The target was a C_GCAxxG_C_C family probable redox protein from Bacillota.

Target sequence: MSKHLDIAKEERTNGPANCCQAVILAYADEIGLSREQAMKLGSNFGAGMKCGSVCGAITGGLMVTGMLGKDGNEFRKAMKDSHGGFIDCKDLLKASAEKGEDKKTHCDGLIFDAVKLIED

Starting minibinder sequence: QLSFSSLSEAQRKALRKFEQMEKAFGQTFALLMKEDPGNERLMRLFEKAFENMYNAMMQEFEELQ

Folding the sequences together gives this model.
Amino acid sequence: MSKHLDIAKEERTNGPANCCQAVILAYADEIGLSREQAMKLGSNFGAGMKCGSVCGAITGGLMVTGMLGKDGNEFRKAMKDSHGGFIDCKDLLKASAEKGEDKKTHCDGLIFDAVKLIED
Amino acid sequence: QLSFSSLSEAQRKALRKFEQMEKAFGQTFALLMKEDPGNERLMRLFEKAFENMYNAMMQEFEELQ
Repeated sequence: MSKHLDIAKEERTNGPANCCQAVILAYADEIGLSREQAMKLGSNFGAGMKCGSVCGAITGGLMVTGMLGKDGNEFRKAMKDSHGGFIDCKDLLKASAEKGEDKKTHCDGLIFDAVKLIED
Repeated sequence: QLSFSSLSEAQRKALRKFEQMEKAFGQTFALLMKEDPGNERLMRLFEKAFENMYNAMMQEFEELQ
């Protein structure tokens, strides 16, 4: 069981974190970031950089893998391959809505998948 | 063969994503460094985060040919 996944779940249930912030917060202790620093780092990347662009869970994962010294392209490809080849928040939400999935469930799924991929 | 006028619509969208990312990082860098301006460790962590995002978007661009 991933401690990082437990943190992400708590932050999405009990806190104000956006998708990017939640991924960063899951790994903040390991990276050596304060909660304040992690929240600020992800603040401009929610809702696809506030314009429906690259998904916040993907931007957050790229930041975390970079700060941990891991290969960001492996992370990007894995997220893309498991999510229909899309990386943009707008495209991912459209695909999810066509399946009848609510937005919160969709976004949390992406966050949790990102957190798992970073560890594994 | 990579002149700007020969880029596809998908390639131009990818370059716009890079521009959006640079803007978001610039705002984030200003926010973090204003509160902790002498923190070299934080600066290096930020650089690593940016490099990964930059490289990912360059790879997205290259895959769109």

All structures and binding effects described here were computed, not measured.

## Variant 1: positions 36 and 60

For this binder, threonine in place of Asp36 and arginine in place of Glu60 were predicted to hinder binding severely. No reliable bound structure emerged. Asp36 had only grazed target Gln37, whereas Glu60 had formed salt bridges with target Arg76 and Lys80, so charge repulsion at position 60 was the likelier cause. The starting design remained the reference, meaning the best design so far, on which each variant was built.

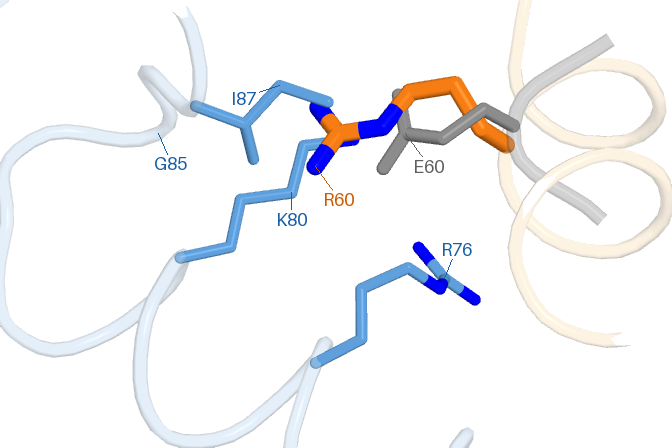
Arginine in place of Glu60, overlaid on the earlier pose near target Arg76, Lys80 and Ile87, with the old side chain gray, the new one orange and target residues blue. Only one of the repeated predictions is pictured each time, with dashes for its possible hydrogen bonds; the discussion ignores those that don't recur across predictions.

## Variant 2: positions 23, 24 and 57

With arginine in place of Lys23, leucine in place of Ala24 and phenylalanine in place of Met57, the modeled interaction gained strength over the reference. Leu24 kept alanine's contact with target Phe45 and also reached Asn44 and Met49. Phe57 still met target Val54 but exchanged Ile87 for Met49, while position 23 had no lasting contact either way. Fuller hydrophobic packing around target Met49 may have helped. All three substitutions were carried forward.

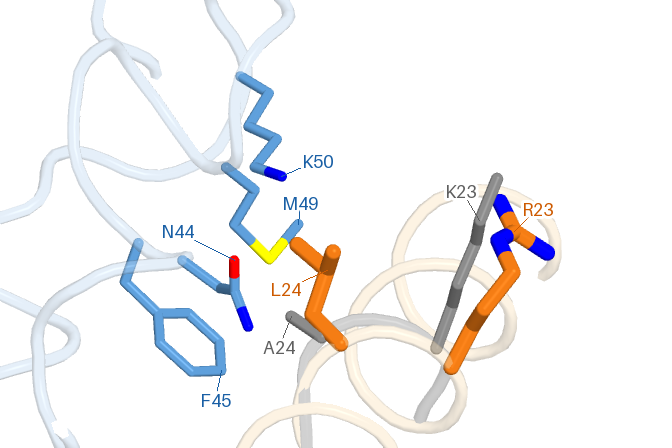
Leucine in place of Ala24 and arginine in place of Lys23, with target Asn44, Phe45, Met49 and Lys50.

## Variant 3: positions 17 and 48

Modeling suggested that, with alanine in place of Lys17 and arginine in place of Lys48, the binder gained affinity. Position 17 gave up a salt bridge to target Asp88 and merely brushed Met49 and Ser53, while Arg48 lay against target Gly66 as lysine had. A new salt bridge from binder Lys13 to target Asp91 perhaps compensated, but the contacts did not clearly explain the gain. This became the reference.

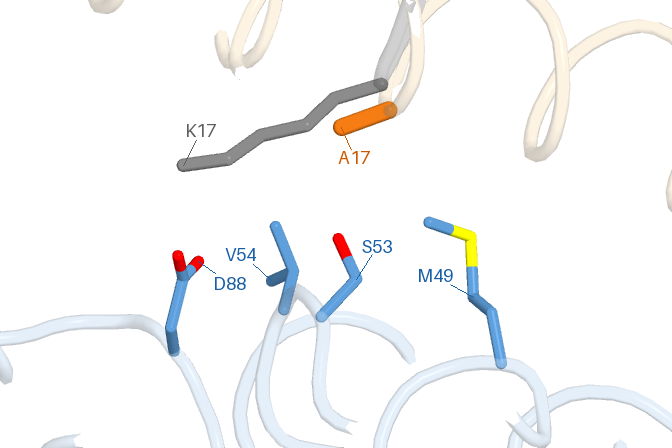
Alanine in place of Lys17, with target Met49, Ser53, Val54 and Asp88.

## Variant 4: positions 28 and 60

Alanine in place of Thr28 and glutamine in place of Glu60 were predicted to help binding. Ala28 kept threonine's contact with target Leu41, and Gln60 replaced the salt bridges to target Arg76 and Lys80 with hydrogen bonds. Binder Leu31 also regained a contact with target Lys40. Alanine favors helices and may have suited its nonpolar neighbor better, although neither substitution was tested alone. Both were kept.

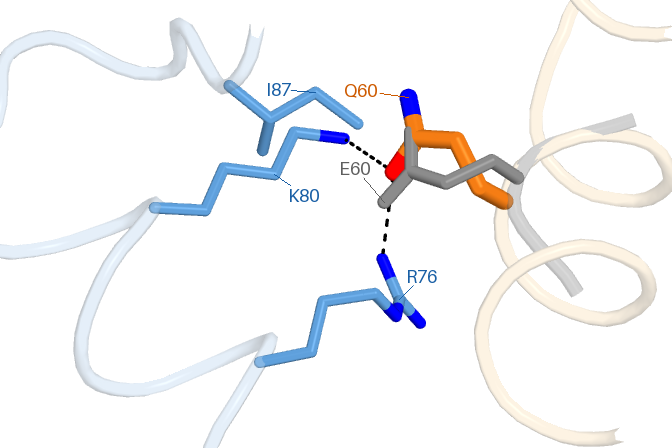
Glutamine in place of Glu60, with target Arg76, Lys80 and Ile87.

## Variant 5: positions 57 and 63

With leucine in place of Phe57 and lysine in place of Glu63, the computed interaction lost much of its strength. The ring had covered target Met49, Val54 and Thr59, but leucine scarcely reached Val54. Lys63 forfeited the salt bridges to target Arg76 and Lys80, and binder Met53 lost contact with target Phe45 and Thr59. Poorer packing and reversed charge could both have contributed. The reference stood.

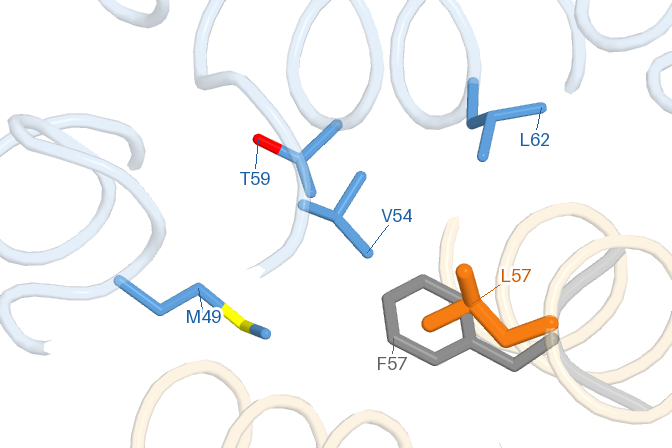
Leucine in place of Phe57, with target Met49, Val54, Thr59 and Leu62.

## Variant 6: positions 24 and 27

Modeling suggested that phenylalanine in place of Leu24 and leucine in place of Gln27 cost the binder a great deal of affinity. The variant could not be placed reliably and was dropped. Leu24 had fitted against target Asn44, Phe45 and Met49, while Gln27 had only skimmed target Asn44. A rigid ring may have been too bulky at position 24.

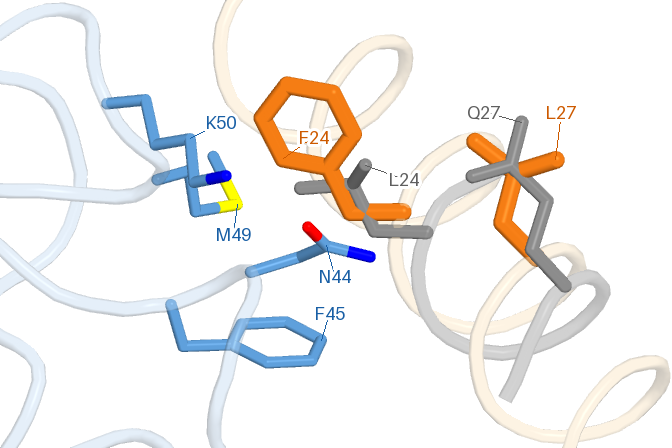
Phenylalanine in place of Leu24 and leucine in place of Gln27, with target Asn44, Phe45, Met49 and Lys50.

## Variant 7: positions 10 and 60

Proline in place of Ala10 and glutamate in place of Gln60 were predicted to be binding-neutral. Position 10 made no stable target contact in either form. Glu60 restored the salt bridges to target Arg76 and Lys80, but binder Ala56 lost its packing and backbone hydrogen bond with that arginine, possibly offsetting them. The reference was unchanged.

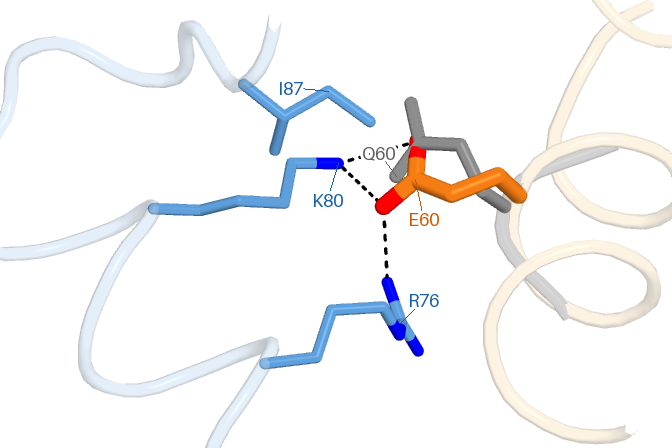
Glutamate in place of Gln60, with target Arg76, Lys80 and Ile87.

## Variant 8: positions 19 and 60

With alanine in place of Glu19 and glutamate in place of Gln60, the modeled interaction kept about the strength of the reference. Neither residue at position 19 engaged the target. Position 60 again traded hydrogen bonds for salt bridges, and binder Ala56 again parted from target Arg76, suggesting a roughly even exchange. Neither substitution was kept.

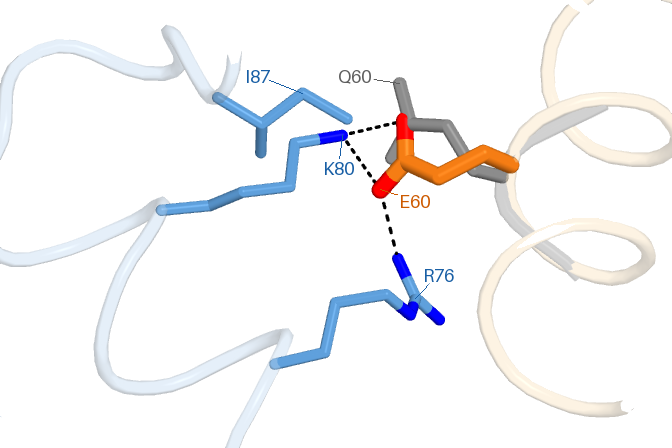
Glutamate in place of Gln60, beside target Arg76, Lys80 and Ile87.

## Variant 9: positions 53 and 55

Modeling suggested that, with isoleucine in place of Met53 and threonine in place of Asn55, the binder lost affinity heavily. Met53 had reached target Phe45, Thr59, Leu62 and Met63, whereas isoleucine only grazed the last two. Binder Phe57 also came away from target Met49 and Val54. Position 55 went from brushing target Asn73 to a backbone hydrogen bond with it. Branched isoleucine probably lacked methionine's flexible reach, and the variant was discarded.

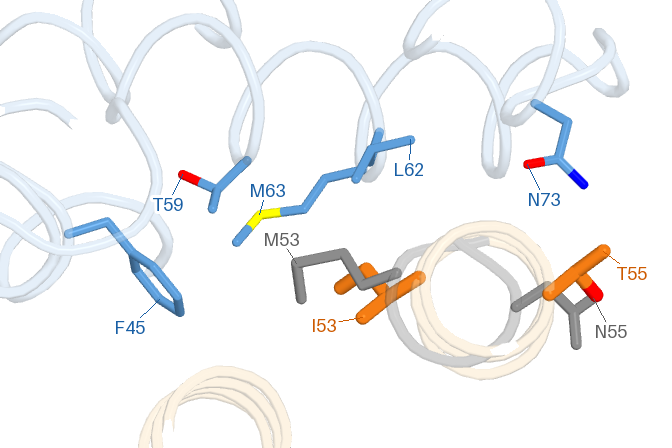
Isoleucine in place of Met53 and threonine in place of Asn55, with target Phe45, Thr59, Leu62, Met63 and Asn73.

## Variant 10: positions 25 and 35

Tyrosine in place of Phe25 and phenylalanine in place of Glu35 were predicted to hinder binding greatly. No dependable complex was obtained. Phe25 had rested on target Leu41 and Met63, where a hydroxyl might be buried without a partner. Glu35, though near the like charge of target Glu36, had made a salt bridge to target Lys40 that phenylalanine could not. Either could have mattered, and both were dropped.

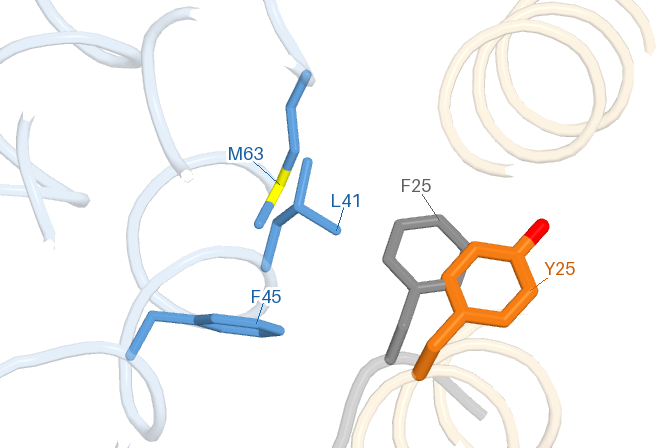
Tyrosine in place of Phe25, overlaid on the earlier pose with target Leu41, Phe45 and Met63.

## Variant 11: positions 5, 47 and 60

With glutamate in place of Ser5, aspartate in place of Glu47 and glutamate in place of Gln60, the computed interaction roughly matched the reference. Positions 5 and 47 had no persistent target contact before or after. Glu60 once more paired with target Arg76 and Lys80, while binder Ala56 lost target Arg76 and binder Gln59 lost target Asn73. The reference was retained.

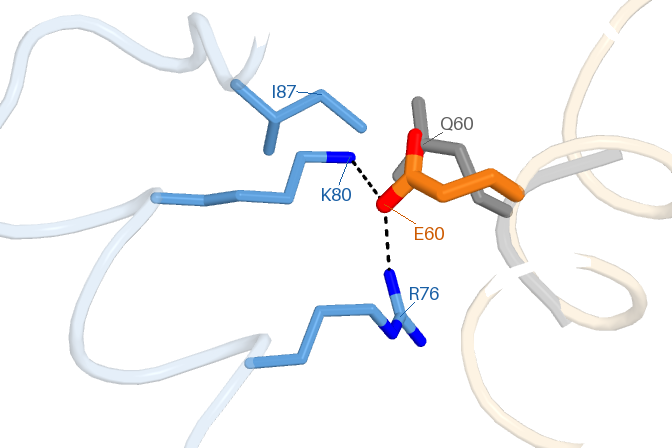
Glutamate in place of Gln60, shown with target Arg76, Lys80 and Ile87.

## Variant 12: positions 21, 42 and 59

Modeling suggested that arginine in place of Met21, glutamine in place of Leu42 and asparagine in place of Gln59 sharply lowered affinity. The binder's placement became uncertain. The original residues had leaned, respectively, on target Met49, on Gln37, and on Asn73 and Arg76. A charge beside the target's hydrophobic Met49 was one plausible cause, but the three effects could not be separated. None was kept.

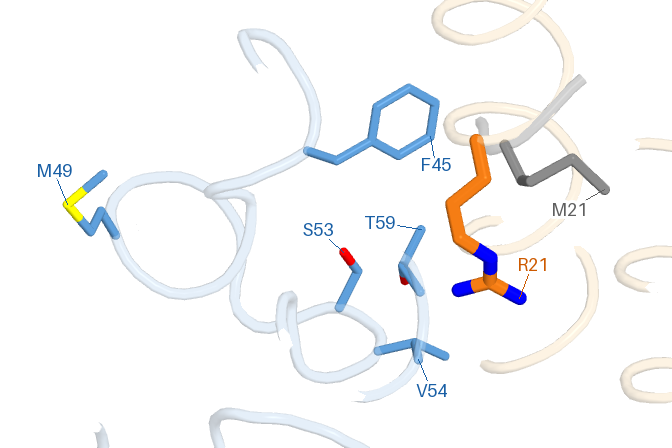
Arginine in place of Met21, with target Phe45, Met49, Ser53, Val54 and Thr59.

## Variant 13: positions 20 and 59

Methionine in place of Gln20 and isoleucine in place of Gln59 were predicted to hinder binding. Met20 touched target Met49 and Cys51 but could not make glutamine's hydrogen bond to the Met49 backbone. Ile59 held target Asn73 but lost Arg76, and binder Met53 slipped off target Phe45 and Thr59. Extra hydrophobic surface apparently did not repay those losses, and the reference stood.

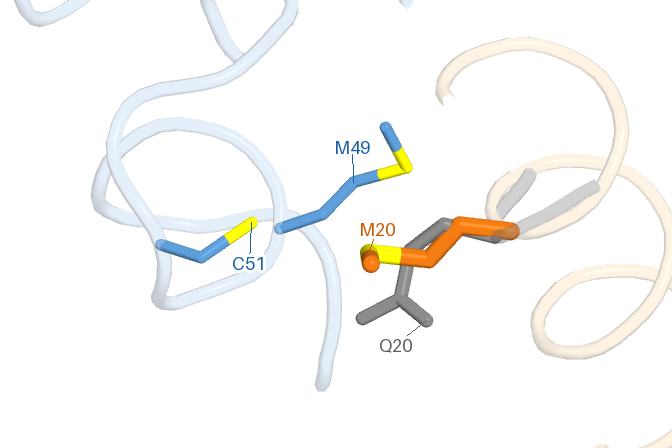
Methionine in place of Gln20, with target Met49 and Cys51.

## Variant 14: positions 13 and 24

With arginine in place of Lys13 and alanine in place of Leu24, the modeled interaction held about level with the reference. Arginine preserved the salt bridges to target Asp88 and Asp91. Ala24 lost target Met49 but kept Asn44 and Phe45, and new contacts, including a hydrogen bond from binder Gln27 to target Asn44, may have compensated. Leucine thus seemed dispensable in this setting, though the reference kept it along with Lys13.

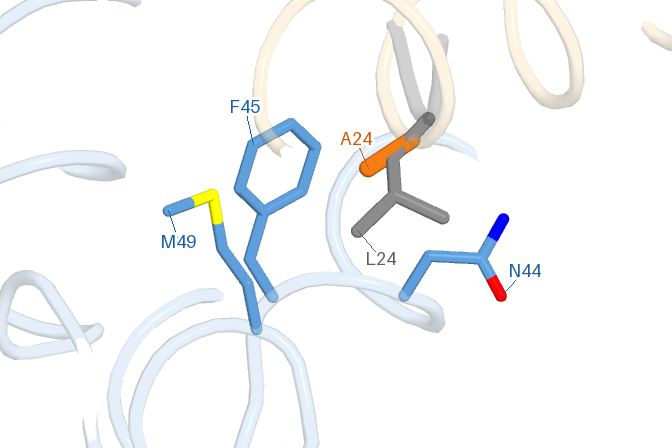
Alanine in place of Leu24, with target Asn44, Phe45 and Met49.

## Variant 15: positions 13, 42 and 56

Modeling suggested that, with histidine in place of Lys13, asparagine in place of Leu42 and serine in place of Ala56, the binder lost much of its affinity. His13 offered only a hydrogen bond to target Asp88, where lysine had bridged Asp88 and Asp91. Asn42 largely lost leucine's packing against target Gln37. Ser56 stayed on target Leu62 and hydrogen-bonded to Arg76, while binder Gln60 lost its hydrogen bonds to target Arg76 and Lys80. These losses probably added up, and the variant was set aside.

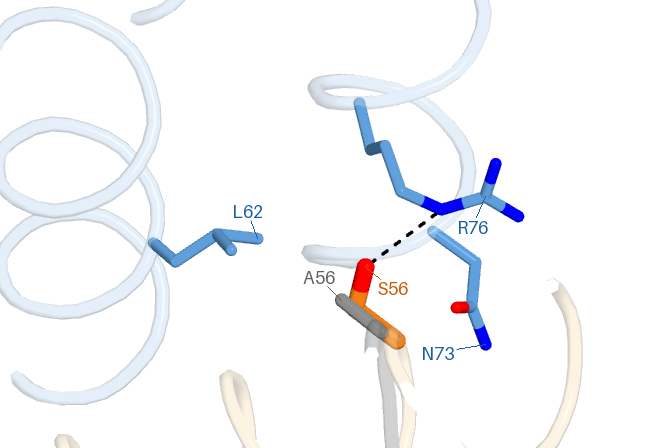
Serine in place of Ala56, with target Leu62, Asn73 and Arg76.

## Variant 16: positions 17, 31 and 57

Proline in place of Ala17, phenylalanine in place of Leu31 and leucine in place of Phe57 were predicted to hinder binding. Contacts at positions 17 and 31 were unchanged, but Leu57 lost target Met49 and Thr59, resting on Val54 and Leu62. Binder Lys13 also lost its salt bridge to target Asp88, perhaps because proline disturbed the first helix. The reference stayed as it was.

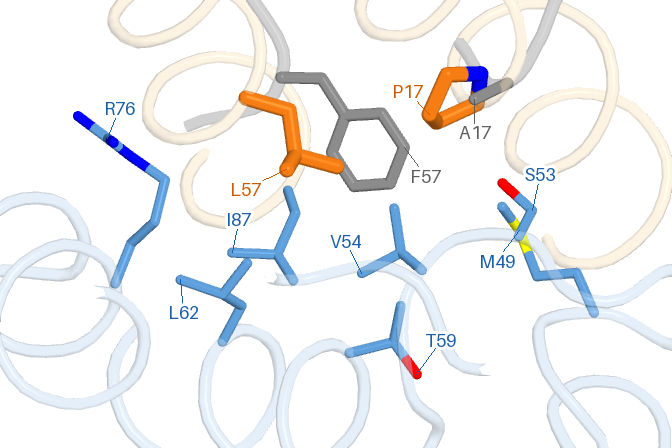
Leucine in place of Phe57 and proline in place of Ala17, with target residues including Met49, Ser53, Val54, Thr59 and Leu62.

## Variant 17: positions 27, 46 and 48

With glutamate in place of Gln27, leucine in place of Phe46 and lysine in place of Arg48, the computed interaction kept roughly the same strength. Position 27 still only skimmed target Asn44, Leu46 maintained the contact with target Leu41, and Lys48 sat more loosely by target Gly66. These positions appeared tolerant of related side chains, but nothing was carried forward.

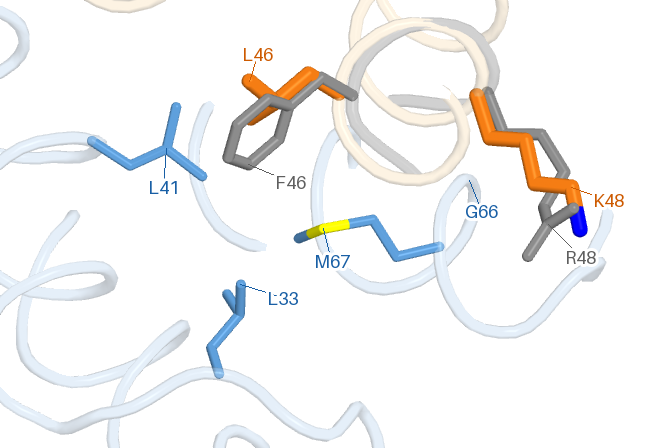
Lysine in place of Arg48 and leucine in place of Phe46, with target Leu33, Leu41, Gly66 and Met67.

## Variant 18: positions 13 and 56

Modeling suggested that arginine in place of Lys13 and glutamate in place of Ala56 caused a large loss of affinity. No credible bound arrangement was found. Arg13 had been tolerated in variant 14, which pointed toward position 56. Alanine there had nestled against target Leu62 and Arg76, probably leaving too little room for glutamate despite the nearby positive charge. Both substitutions were dropped.

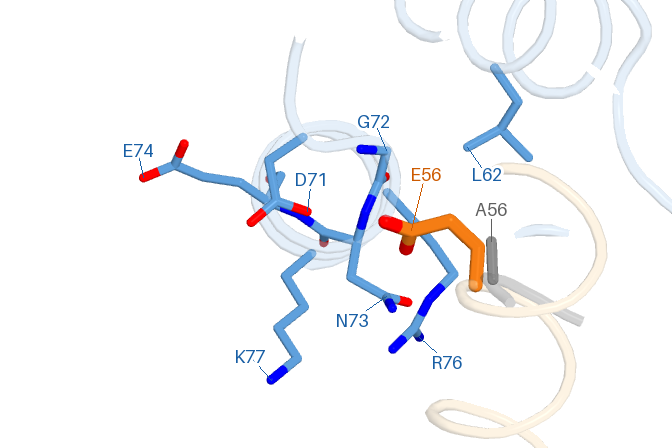
Glutamate in place of Ala56, overlaid on the earlier pose with target residues including Leu62, Asn73 and Arg76.

## Variant 19: positions 14, 18 and 60

Methionine in place of Ala14, isoleucine in place of Phe18 and glutamate in place of Gln60 were predicted to help binding. Met14 made light new contact with target Val54 and Ile87, position 18 remained unengaged, and Glu60 recovered its salt bridges. Binder Phe25 and Phe46 also picked up target Phe45 and Leu33, respectively. Since variants 7, 8 and 11 had been neutral with Glu60, the gain probably involved the first-helix substitutions, perhaps through repacking. All three were kept.

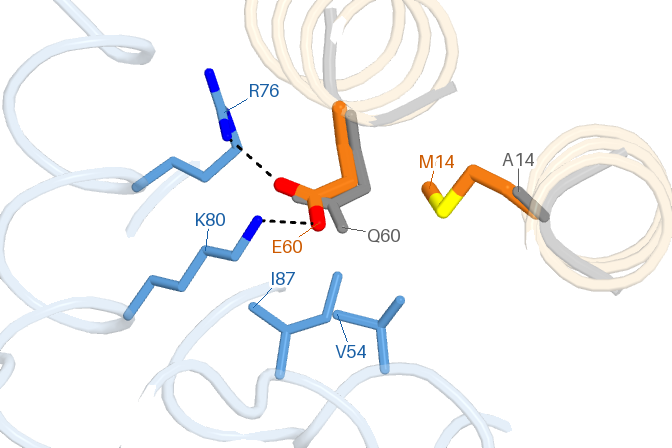
Glutamate in place of Gln60 and methionine in place of Ala14, with target Val54, Arg76, Lys80 and Ile87.

## The resulting design

Variant 19 was the best overall and was predicted to bind far better than the starting design. It carried Met14, Ala17, Ile18, Arg23, Leu24, Ala28, Arg48 and Phe57, with position 60 back at its original glutamate.

Final sequence: QLSFSSLSEAQRKMLRAIEQMERLFGQAFALLMKEDPGNERLMRLFERAFENMYNAFMQEFEELQ

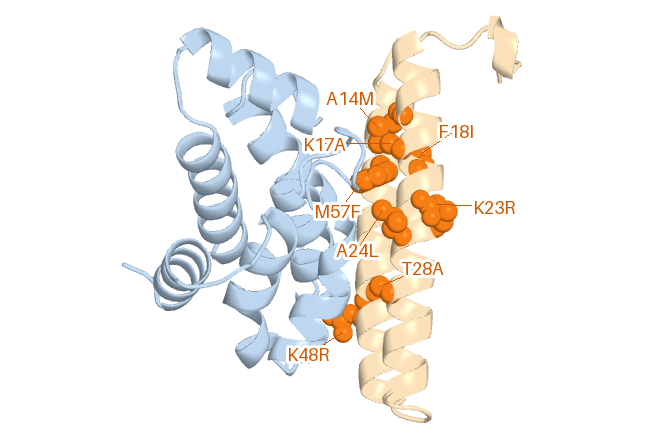
The whole final complex, with the target pale blue, the binder pale orange and side chains that differ from the start as orange spheres.

The predictions favored a hydrophobic center with closely matched shapes. On the binder, that meant flexible Met53 against target Phe45, Thr59, Leu62 and Met63, aromatic Phe57 over target Met49 and Val54, and nonpolar Met21 and Phe25 alongside. Alanine suited binder positions 28 and 56, and either leucine or alanine served at 24.

Around that center, they favored complementary polar groups: lysine or arginine at binder position 13 for target Asp88 and Asp91, glutamine at 20 for the backbone of target Met49, and glutamate or glutamine at 60, with glutamate at 63, for the target's Arg76 and Lys80 patch.

Because substitutions always came in groups, the things to avoid were inferences. The predictions disfavored binders with positive charge at 21, 60 or 63, a ring at 24, tyrosine at 25, a polar residue at 42, isoleucine at 53, serine or glutamate at 56, or leucine at 57.